Redesigning a minibinder for a PD(D/E)XK endonuclease domain

The target was a PD(D/E)XK endonuclease domain-containing protein from Methylobacterium nodulans.

Target sequence: MRVNAARDCQRGDSAEAYVTHFFLREGFDAHGTRRAAPFDHILTFEDGSMHPVLVQTKHQLHPNRGRWRFNFRCGNPRTGSGSRPYPPNAYHISACVALSIGKVLFCAGVKPYLTFTTAQFMREKAELESLHSALETIRLRSCN

Starting binder sequence: DGLFALMNPDELERFAIEIQTGNVKLARGARDRGDPEDLAETRFIFNYQERMLRRYLPPDRATALVERYRRRLRAAAA

Predicted starting complex, target first:
């Protein structure tokens, strides 16, 4: 079954808005990008503690049989080239928004699929802890 | 504080109803498959939205939405 493109765009705008709000609420310096970019936000660190961090956001409205699956693939599955993974280093953090429960989880790296349970989203401080863990992973990779 | 805190009451109500409709479908599917874990998850999603609606909407609007949602969900799960 194909998702209605207009409705999915509106849900995506809501997910990106939540991630923007989350970053600003938690004190990060976050900037939105144009839709054509392979990422939706840029986090900057004026103290120079980290290089700019690029964030790609995907959403799901509801779980499917207890799982929230996020597809970090680009392209159009209906075209001849179809859906395909993002190039390595296209962005640094995957943000996964579970819209019906209003939560986000962050994961370092470009990964074609990420799956979480509702319990993982609802764990105390899961959102901020996942972002800190992703940033720490990126920081450590940059030092090597 | 989350996405619901950023919405005016009309936006929140429209978004909530979209979520309700999807969750009712999930409950019906879980009932039809005889899947108590998925059915329990639909109750968790309901309970979460109930708390958010009561927190961010005027009480009379929140009560109306929650009670309609409860009836729909119970009917789907029966």
């Amino acid at each position: 079954m194909r998702v209605n493109a207009a409705r999915d765009c509106q849900r995506g705008d809501s997910a990106e808005a939540y991630v923007t709000h989350f970053f600003l609420r938690e004190g990060f310096d976050a900037h939105g990008t144009r839709r054509a970019a392979p990422f939706d936000h840029i986090l900057t660190f004026e103290d120079g503690s980290m290089h700019p961090v690029l964030v790609q956001t995907k959403h799901q409205l509801h779980p499917n049989r207890g799982r929230w699956r996020f597809n970090f693939r680009c392209g159009n599955p209906r075209t001849g080239s179809g859906s395909r993974p993002y190039p390595p280093n296209a962005y640094h953090i995957s943000a996964c928004v579970a819209l019906s429960i209003g939560k986000v989880l962050f994961c370092a790296g470009v990964k074609p699929y990420l799956t979480f349970t509702t319990a993982q989203f609802m764990r105390e401080k899961a959102e901020l802890e996942s972002l800190h863990s992703a940033l720490e992973t990126i920081r450590l990779r940059s030092c090597n | 504080d989350g996405l619901f805190a950023l919405m005016n009451p009309d936006e929140l109500e429209r978004f909530a109803i979209e979520i309700q409709t999807g969750n009712v479908k999930l409950a019906r599917g879980a009932r039809d498959r005889g899947d108590p874990e998925d059915l329990a998850e639909t109750r968790f999603i309901f309970n979460y939205q109930e708390r958010m609606l009561r927190r961010y909407l005027p009480p009379d609007r929140a009560t109306a939405l929650v009670e309609r949602y409860r009836r729909r969900l119970r009917a789907a799960a029966a």

Every structure and binding outcome here was computed, and none was measured.

The first variant put aspartate in place of Glu41, in the binder's second helix. The glutamate had touched the target's Pro63 and hydrogen-bonded to Thr118 and the Gly66 backbone. This was a large predicted gain and became the working design. Asp41 kept Pro63 and the Thr118 bond, while the binder shifted and its Asp38 took over the bond to Gly66. The shorter acid may have let the helix seat better.

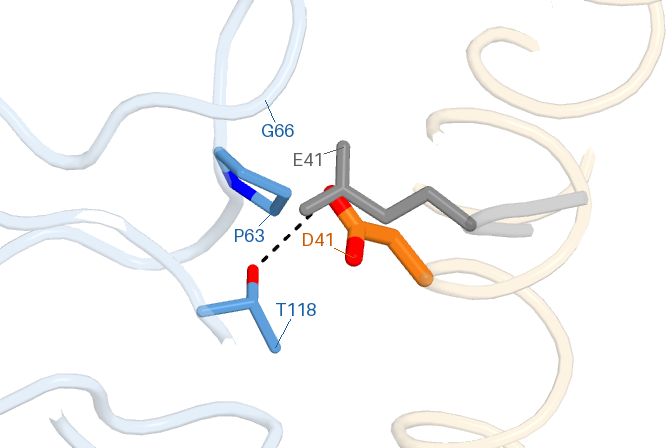
Aspartate in place of Glu41 near the target's Pro63, Gly66 and Thr118, with the old side chain gray, the new one orange and target residues blue. Each close-up shows one of several predicted models, with close polar atoms joined by dashes; the description keeps to bonds found in a majority of the models.

Next came tyrosine in place of Phe15, a first-helix residue now without a steady target contact. The variant ranked lower and was set aside. Tyr15 only grazed the target's Leu99, and its hydroxyl apparently lacked a partner in this pose.

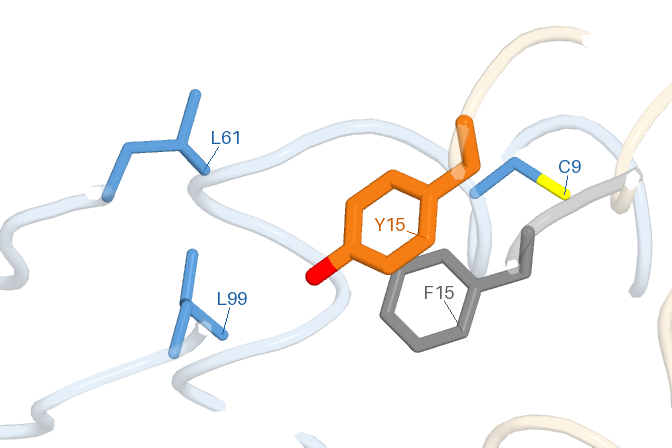
Tyrosine in place of Phe15, with the target's Cys9, Leu61 and Leu99.

Phenylalanine was then tried in place of Leu73, in the third helix, away from the target. The calculation disfavored it. Phe73 made no steady contact either, but the binder's second helix lost some packing on the target's Pro63 and Ser100, suggesting an indirect effect.

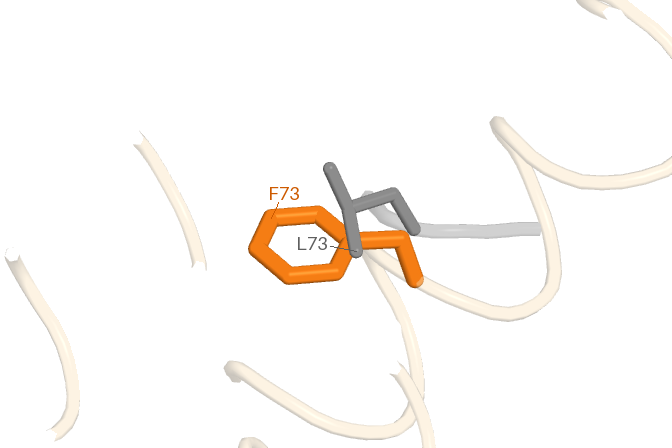
Phenylalanine in place of Leu73, with no target residue near enough to draw.

Arginine went in place of Glu18, which lay against the target's Leu61 from the first helix and formed a salt bridge with Arg11. This was a poorer predicted binder. Arg18 still reached Leu61, but the bridge was gone, and a positive charge probably suited that arginine-bearing surface badly.

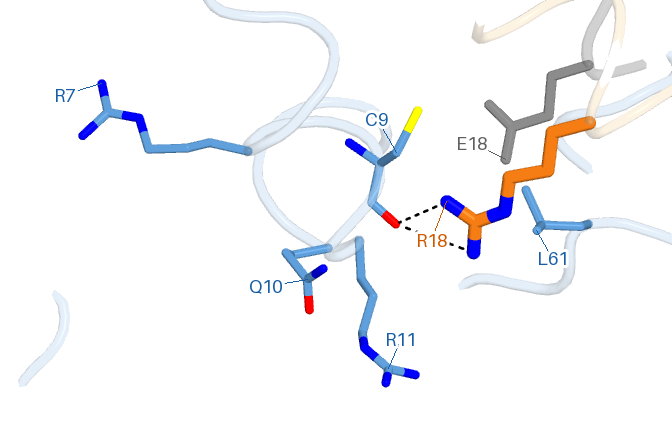
Arginine in place of Glu18, with the target's Arg7, Cys9, Gln10, Arg11 and Leu61.

The next variant combined tyrosine in place of Phe15, asparagine in place of Leu26 and glutamate in place of Arg74. Of the old residues, only Leu26, in the first helix, had a steady contact, with the target's Pro63. The predicted loss was large. No reliable binding arrangement emerged, so there were no contacts to explain it.

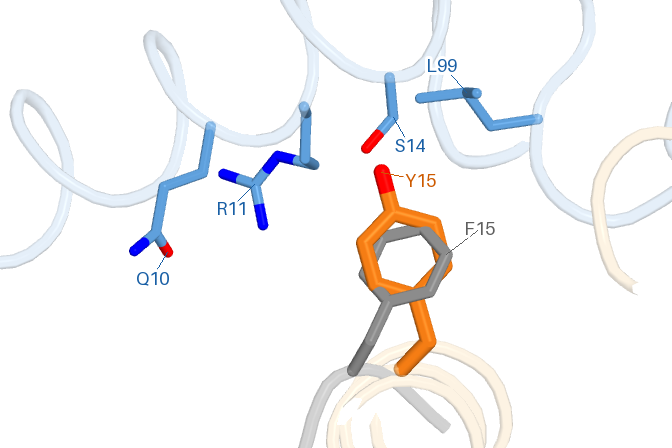
Tyrosine in place of Phe15, with the target's Gln10, Arg11, Ser14 and Leu99.

Another combination had tyrosine in place of Phe15, asparagine in place of Leu26 and phenylalanine in place of Leu73. Again, only Leu26 had been resting on the target. This variant ranked far higher, and all three replacements entered the working design. The binder shifted, and Tyr15 lay against the target's Arg11 and hydrogen-bonded to Ser14. In the binder's N-terminal loop, Leu3 gained the target's Tyr18 and Gly102, and Phe4 gained Ile101. Asn26 only brushed the surface, and Phe73 stayed clear of it.

The tyrosine and phenylalanine had each been disfavored alone, and the asparagine had appeared in the preceding variant, so no single replacement could take the credit. Together they seem to have allowed a better-fitting pose.

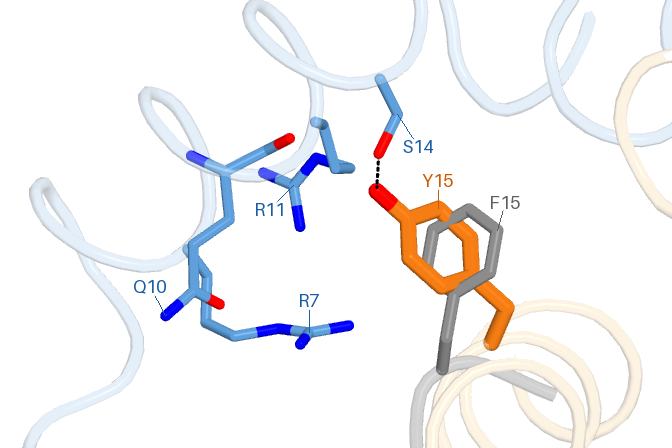
Tyrosine in place of Phe15, with the target's Arg7, Gln10, Arg11 and Ser14.

Then came methionine in place of Leu3, isoleucine in place of Phe4 and tyrosine in place of Ile45. Leu3 had rested on the target's Tyr18, Leu99 and Gly102, Phe4 on Ser100 through Gly102, and Ile45, in the second helix, on Pro63 and Ile101. The calculation strongly disfavored the set and could not place the binder with confidence. Reshaping these nonpolar side chains together may have spoiled their fit.

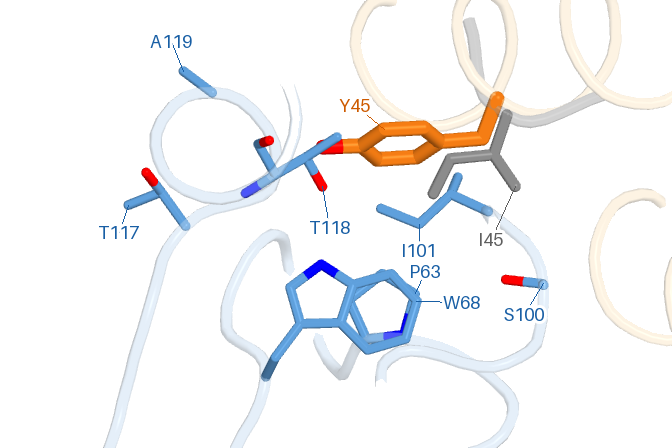
Tyrosine in place of Ile45, overlaid on the working design's pose, with target residues including Pro63, Ile101 and Thr118.

Tyrosine was tried in place of Arg14, a first-helix residue close to the like charge of the target's Arg7. It was predicted to be very harmful. Tyr14 packed against Arg7 and hydrogen-bonded to it, while the binder's Phe4 lost the target's Gly102. The local contacts looked better and did not explain the result.

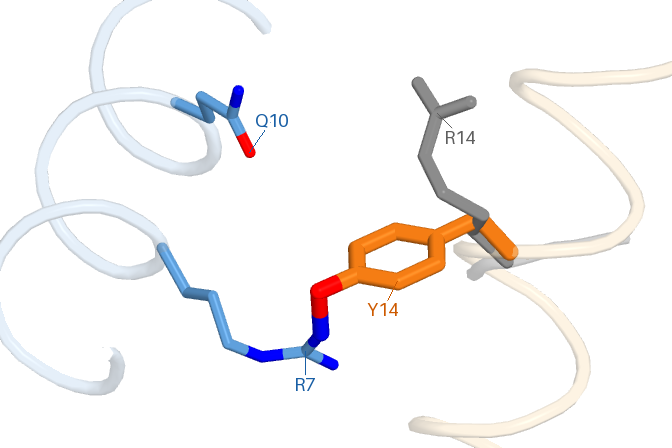
Tyrosine in place of Arg14, with the target's Arg7 and Gln10.

The next variant had arginine in place of Asp1, alanine in place of Glu11 and tyrosine in place of Glu18. Asp1 had made a backbone hydrogen bond with the target's Arg25, Glu11 had skimmed Ser14, and Glu18 by now bridged both Arg7 and Arg11. It ranked far lower, with no dependable pose. Stripping acids from a binder facing several arginines was a plausible cause.

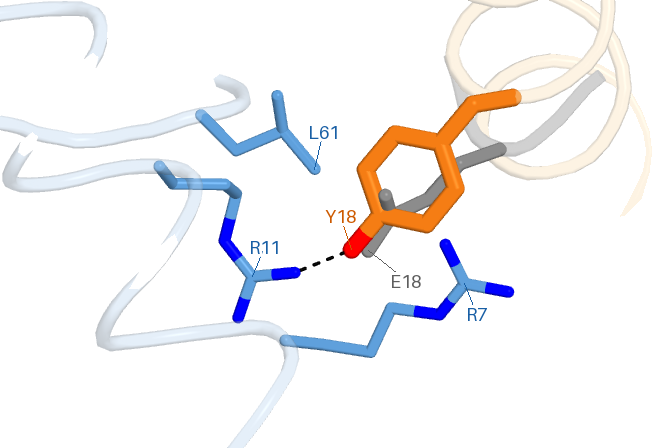
Tyrosine in place of Glu18, with the target's Arg7, Arg11 and Leu61.

Arginine went in place of Ile19, in the first helix. The isoleucine had nestled against the target's Leu61 and Ser100 and made a backbone hydrogen bond with His62. A large predicted loss followed, and the binder's placement became uncertain. A long, charged side chain was probably hard to accommodate where a compact, nonpolar one had packed.

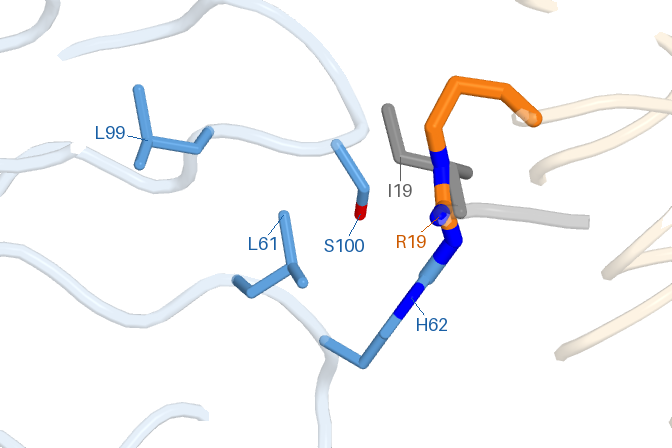
Arginine in place of Ile19, with the target's Leu61, His62, Leu99 and Ser100.

Next were phenylalanine in place of Leu3, valine in place of Phe4 and leucine in place of Gln49. The loop pair had covered the target's Tyr18 and Leu99 through Gly102, while Gln49, in the second helix, had just reached Ser100. This was a much poorer predicted binder, without a trustworthy pose. All the new side chains were hydrophobic, so that property alone seemed insufficient.

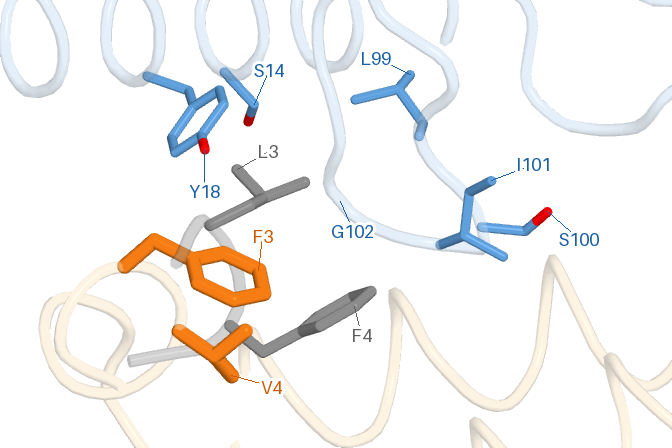
Phenylalanine in place of Leu3 and valine in place of Phe4, overlaid on the working design's pose, with target residues including Tyr18 and Leu99 through Gly102.

Methionine was then put in place of Phe4, whose ring had lain across the target's Ser100, Ile101 and Gly102. The variant ranked far lower. Met4 held no steady contact, and the neighboring Leu3 lost its touch with Gly102. The flat, rigid ring probably anchored the loop in a way a flexible chain could not.

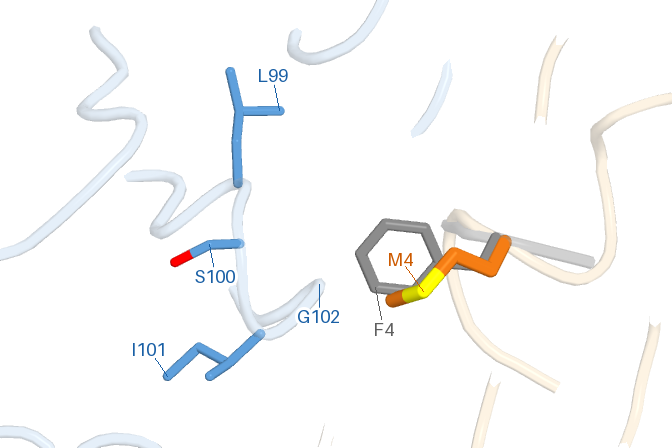
Methionine in place of Phe4, with the target's Leu99, Ser100, Ile101 and Gly102.

Proline in place of Glu18 came with aspartate in place of Glu67 and glutamine in place of Ala78. Glu18 had engaged the target's Arg7, Arg11 and Leu61, while the other two, near the binder's C-terminal end, had no steady contacts. The set was predicted to be very harmful. Pro18 made only glancing contacts, and the other new residues stayed off the target. Lost salt bridges and a proline within a helix were likely reasons, though neither was isolated.

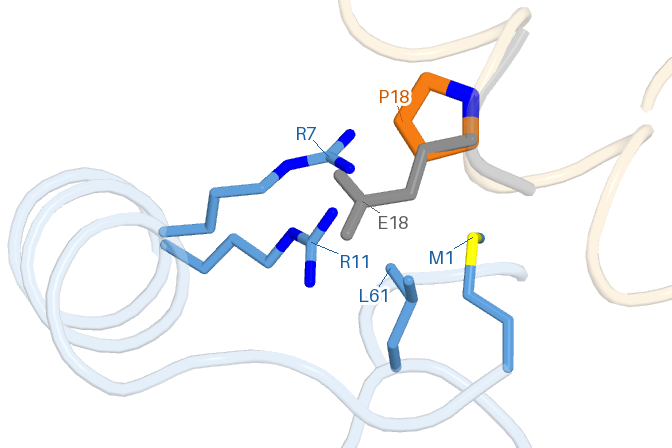
Proline in place of Glu18, with the target's Met1, Arg7, Arg11 and Leu61.

Leucine in place of Tyr15 was joined by aspartate in place of Asn23 and phenylalanine in place of Tyr69. Tyr15 had met the target's Arg11 and Ser14, Asn23 had brushed His62, and Tyr69, in the third helix, had no steady contact. The calculation strongly disfavored this variant. Asp23 gained a hydrogen bond to His62, but Leu15 merely grazed Leu61. Losing the tyrosine's ring and hydroxyl may have outweighed the new bond.

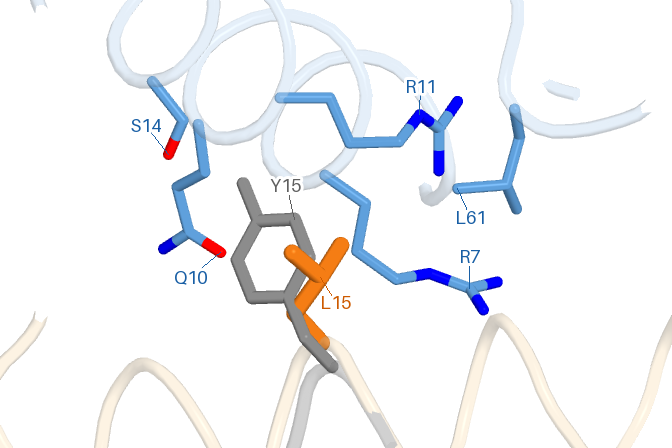
Leucine in place of Tyr15, with the target's Arg7, Gln10, Arg11, Ser14 and Leu61.

Valine went in place of Asp41, which had hydrogen-bonded to the target's Thr118. The predicted loss was large, and no convincing pose remained. Valine's side chain cannot make that bond, and its branching may also have suited the helix poorly.

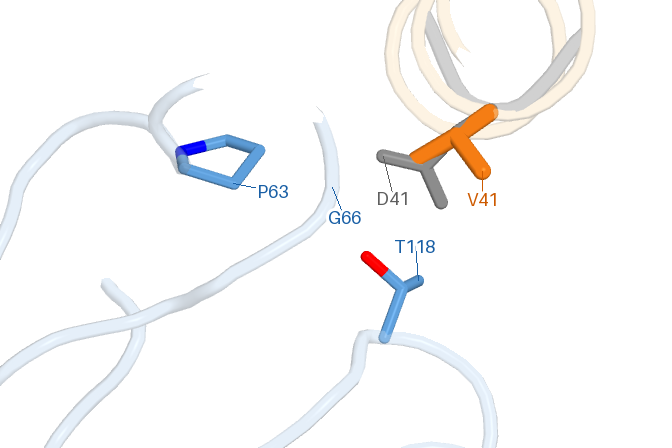
Valine in place of Asp41, overlaid on the working design's pose, with the target's Pro63, Gly66 and Thr118.

Alanine in place of Gly2, proline in place of Leu3 and alanine in place of Gly22 followed. Gly2 had skimmed the target's Tyr18 and Arg25, Gly22 had skimmed His62, and Leu3 had packed on Tyr18, Leu99 and Gly102. The variant ranked far lower and could not be placed reliably. A stiffer loop, lost leucine packing or crowding at the glycines could each have contributed.

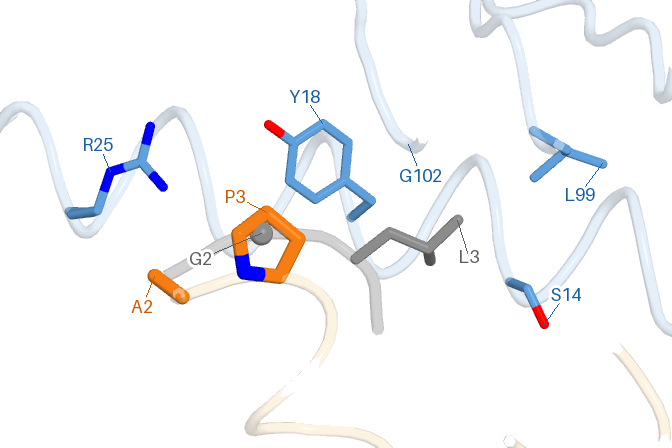
Proline in place of Leu3 and alanine in place of Gly2, overlaid on the working design's pose, with the target's Ser14, Tyr18, Arg25, Leu99 and Gly102.

The best design overall carried Tyr15, Asn26, Asp41 and Phe73. It was a far better predicted binder than the starting design, with a confidently modelled interface.

Final binder sequence: DGLFALMNPDELERYAIEIQTGNVKNARGARDRGDPEDLADTRFIFNYQERMLRRYLPPDRATALVERYRRRFRAAAA

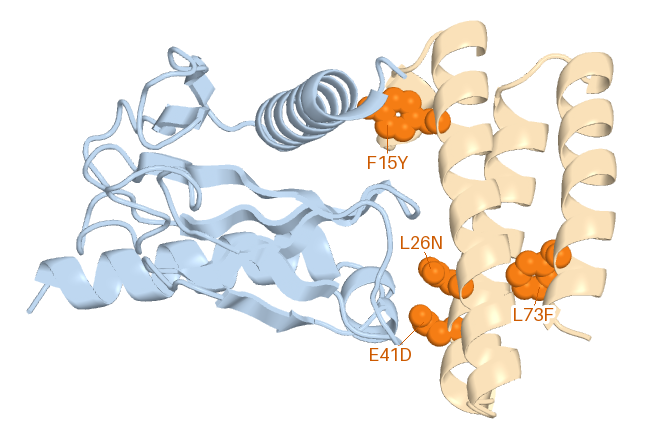
The final complex, with the target pale blue, the binder pale orange and side chains that differ from the start as orange spheres.

The predictions favored well-shaped nonpolar packing along the target's Leu99 to Gly102 stretch and its neighbors, supplied by the binder's Leu3, aromatic Phe4, Ile19 and Ile45. The binder's Phe44 and Tyr48 covered the target's Met122, though neither was varied. The favored polar contacts were an acid at binder position 18 facing the target's Arg7 and Arg11, a short acid at 41 for Thr118, and tyrosine at 15 for Arg11 and Ser14, the last only alongside Asn26 and Phe73.

The calculations argued against arginine at binder positions 18 or 19, methionine at 4 and valine at 41. They also warned against trusting appearances, since tyrosine at 14 removed an apparent charge repulsion and still ranked far below the arginine it replaced.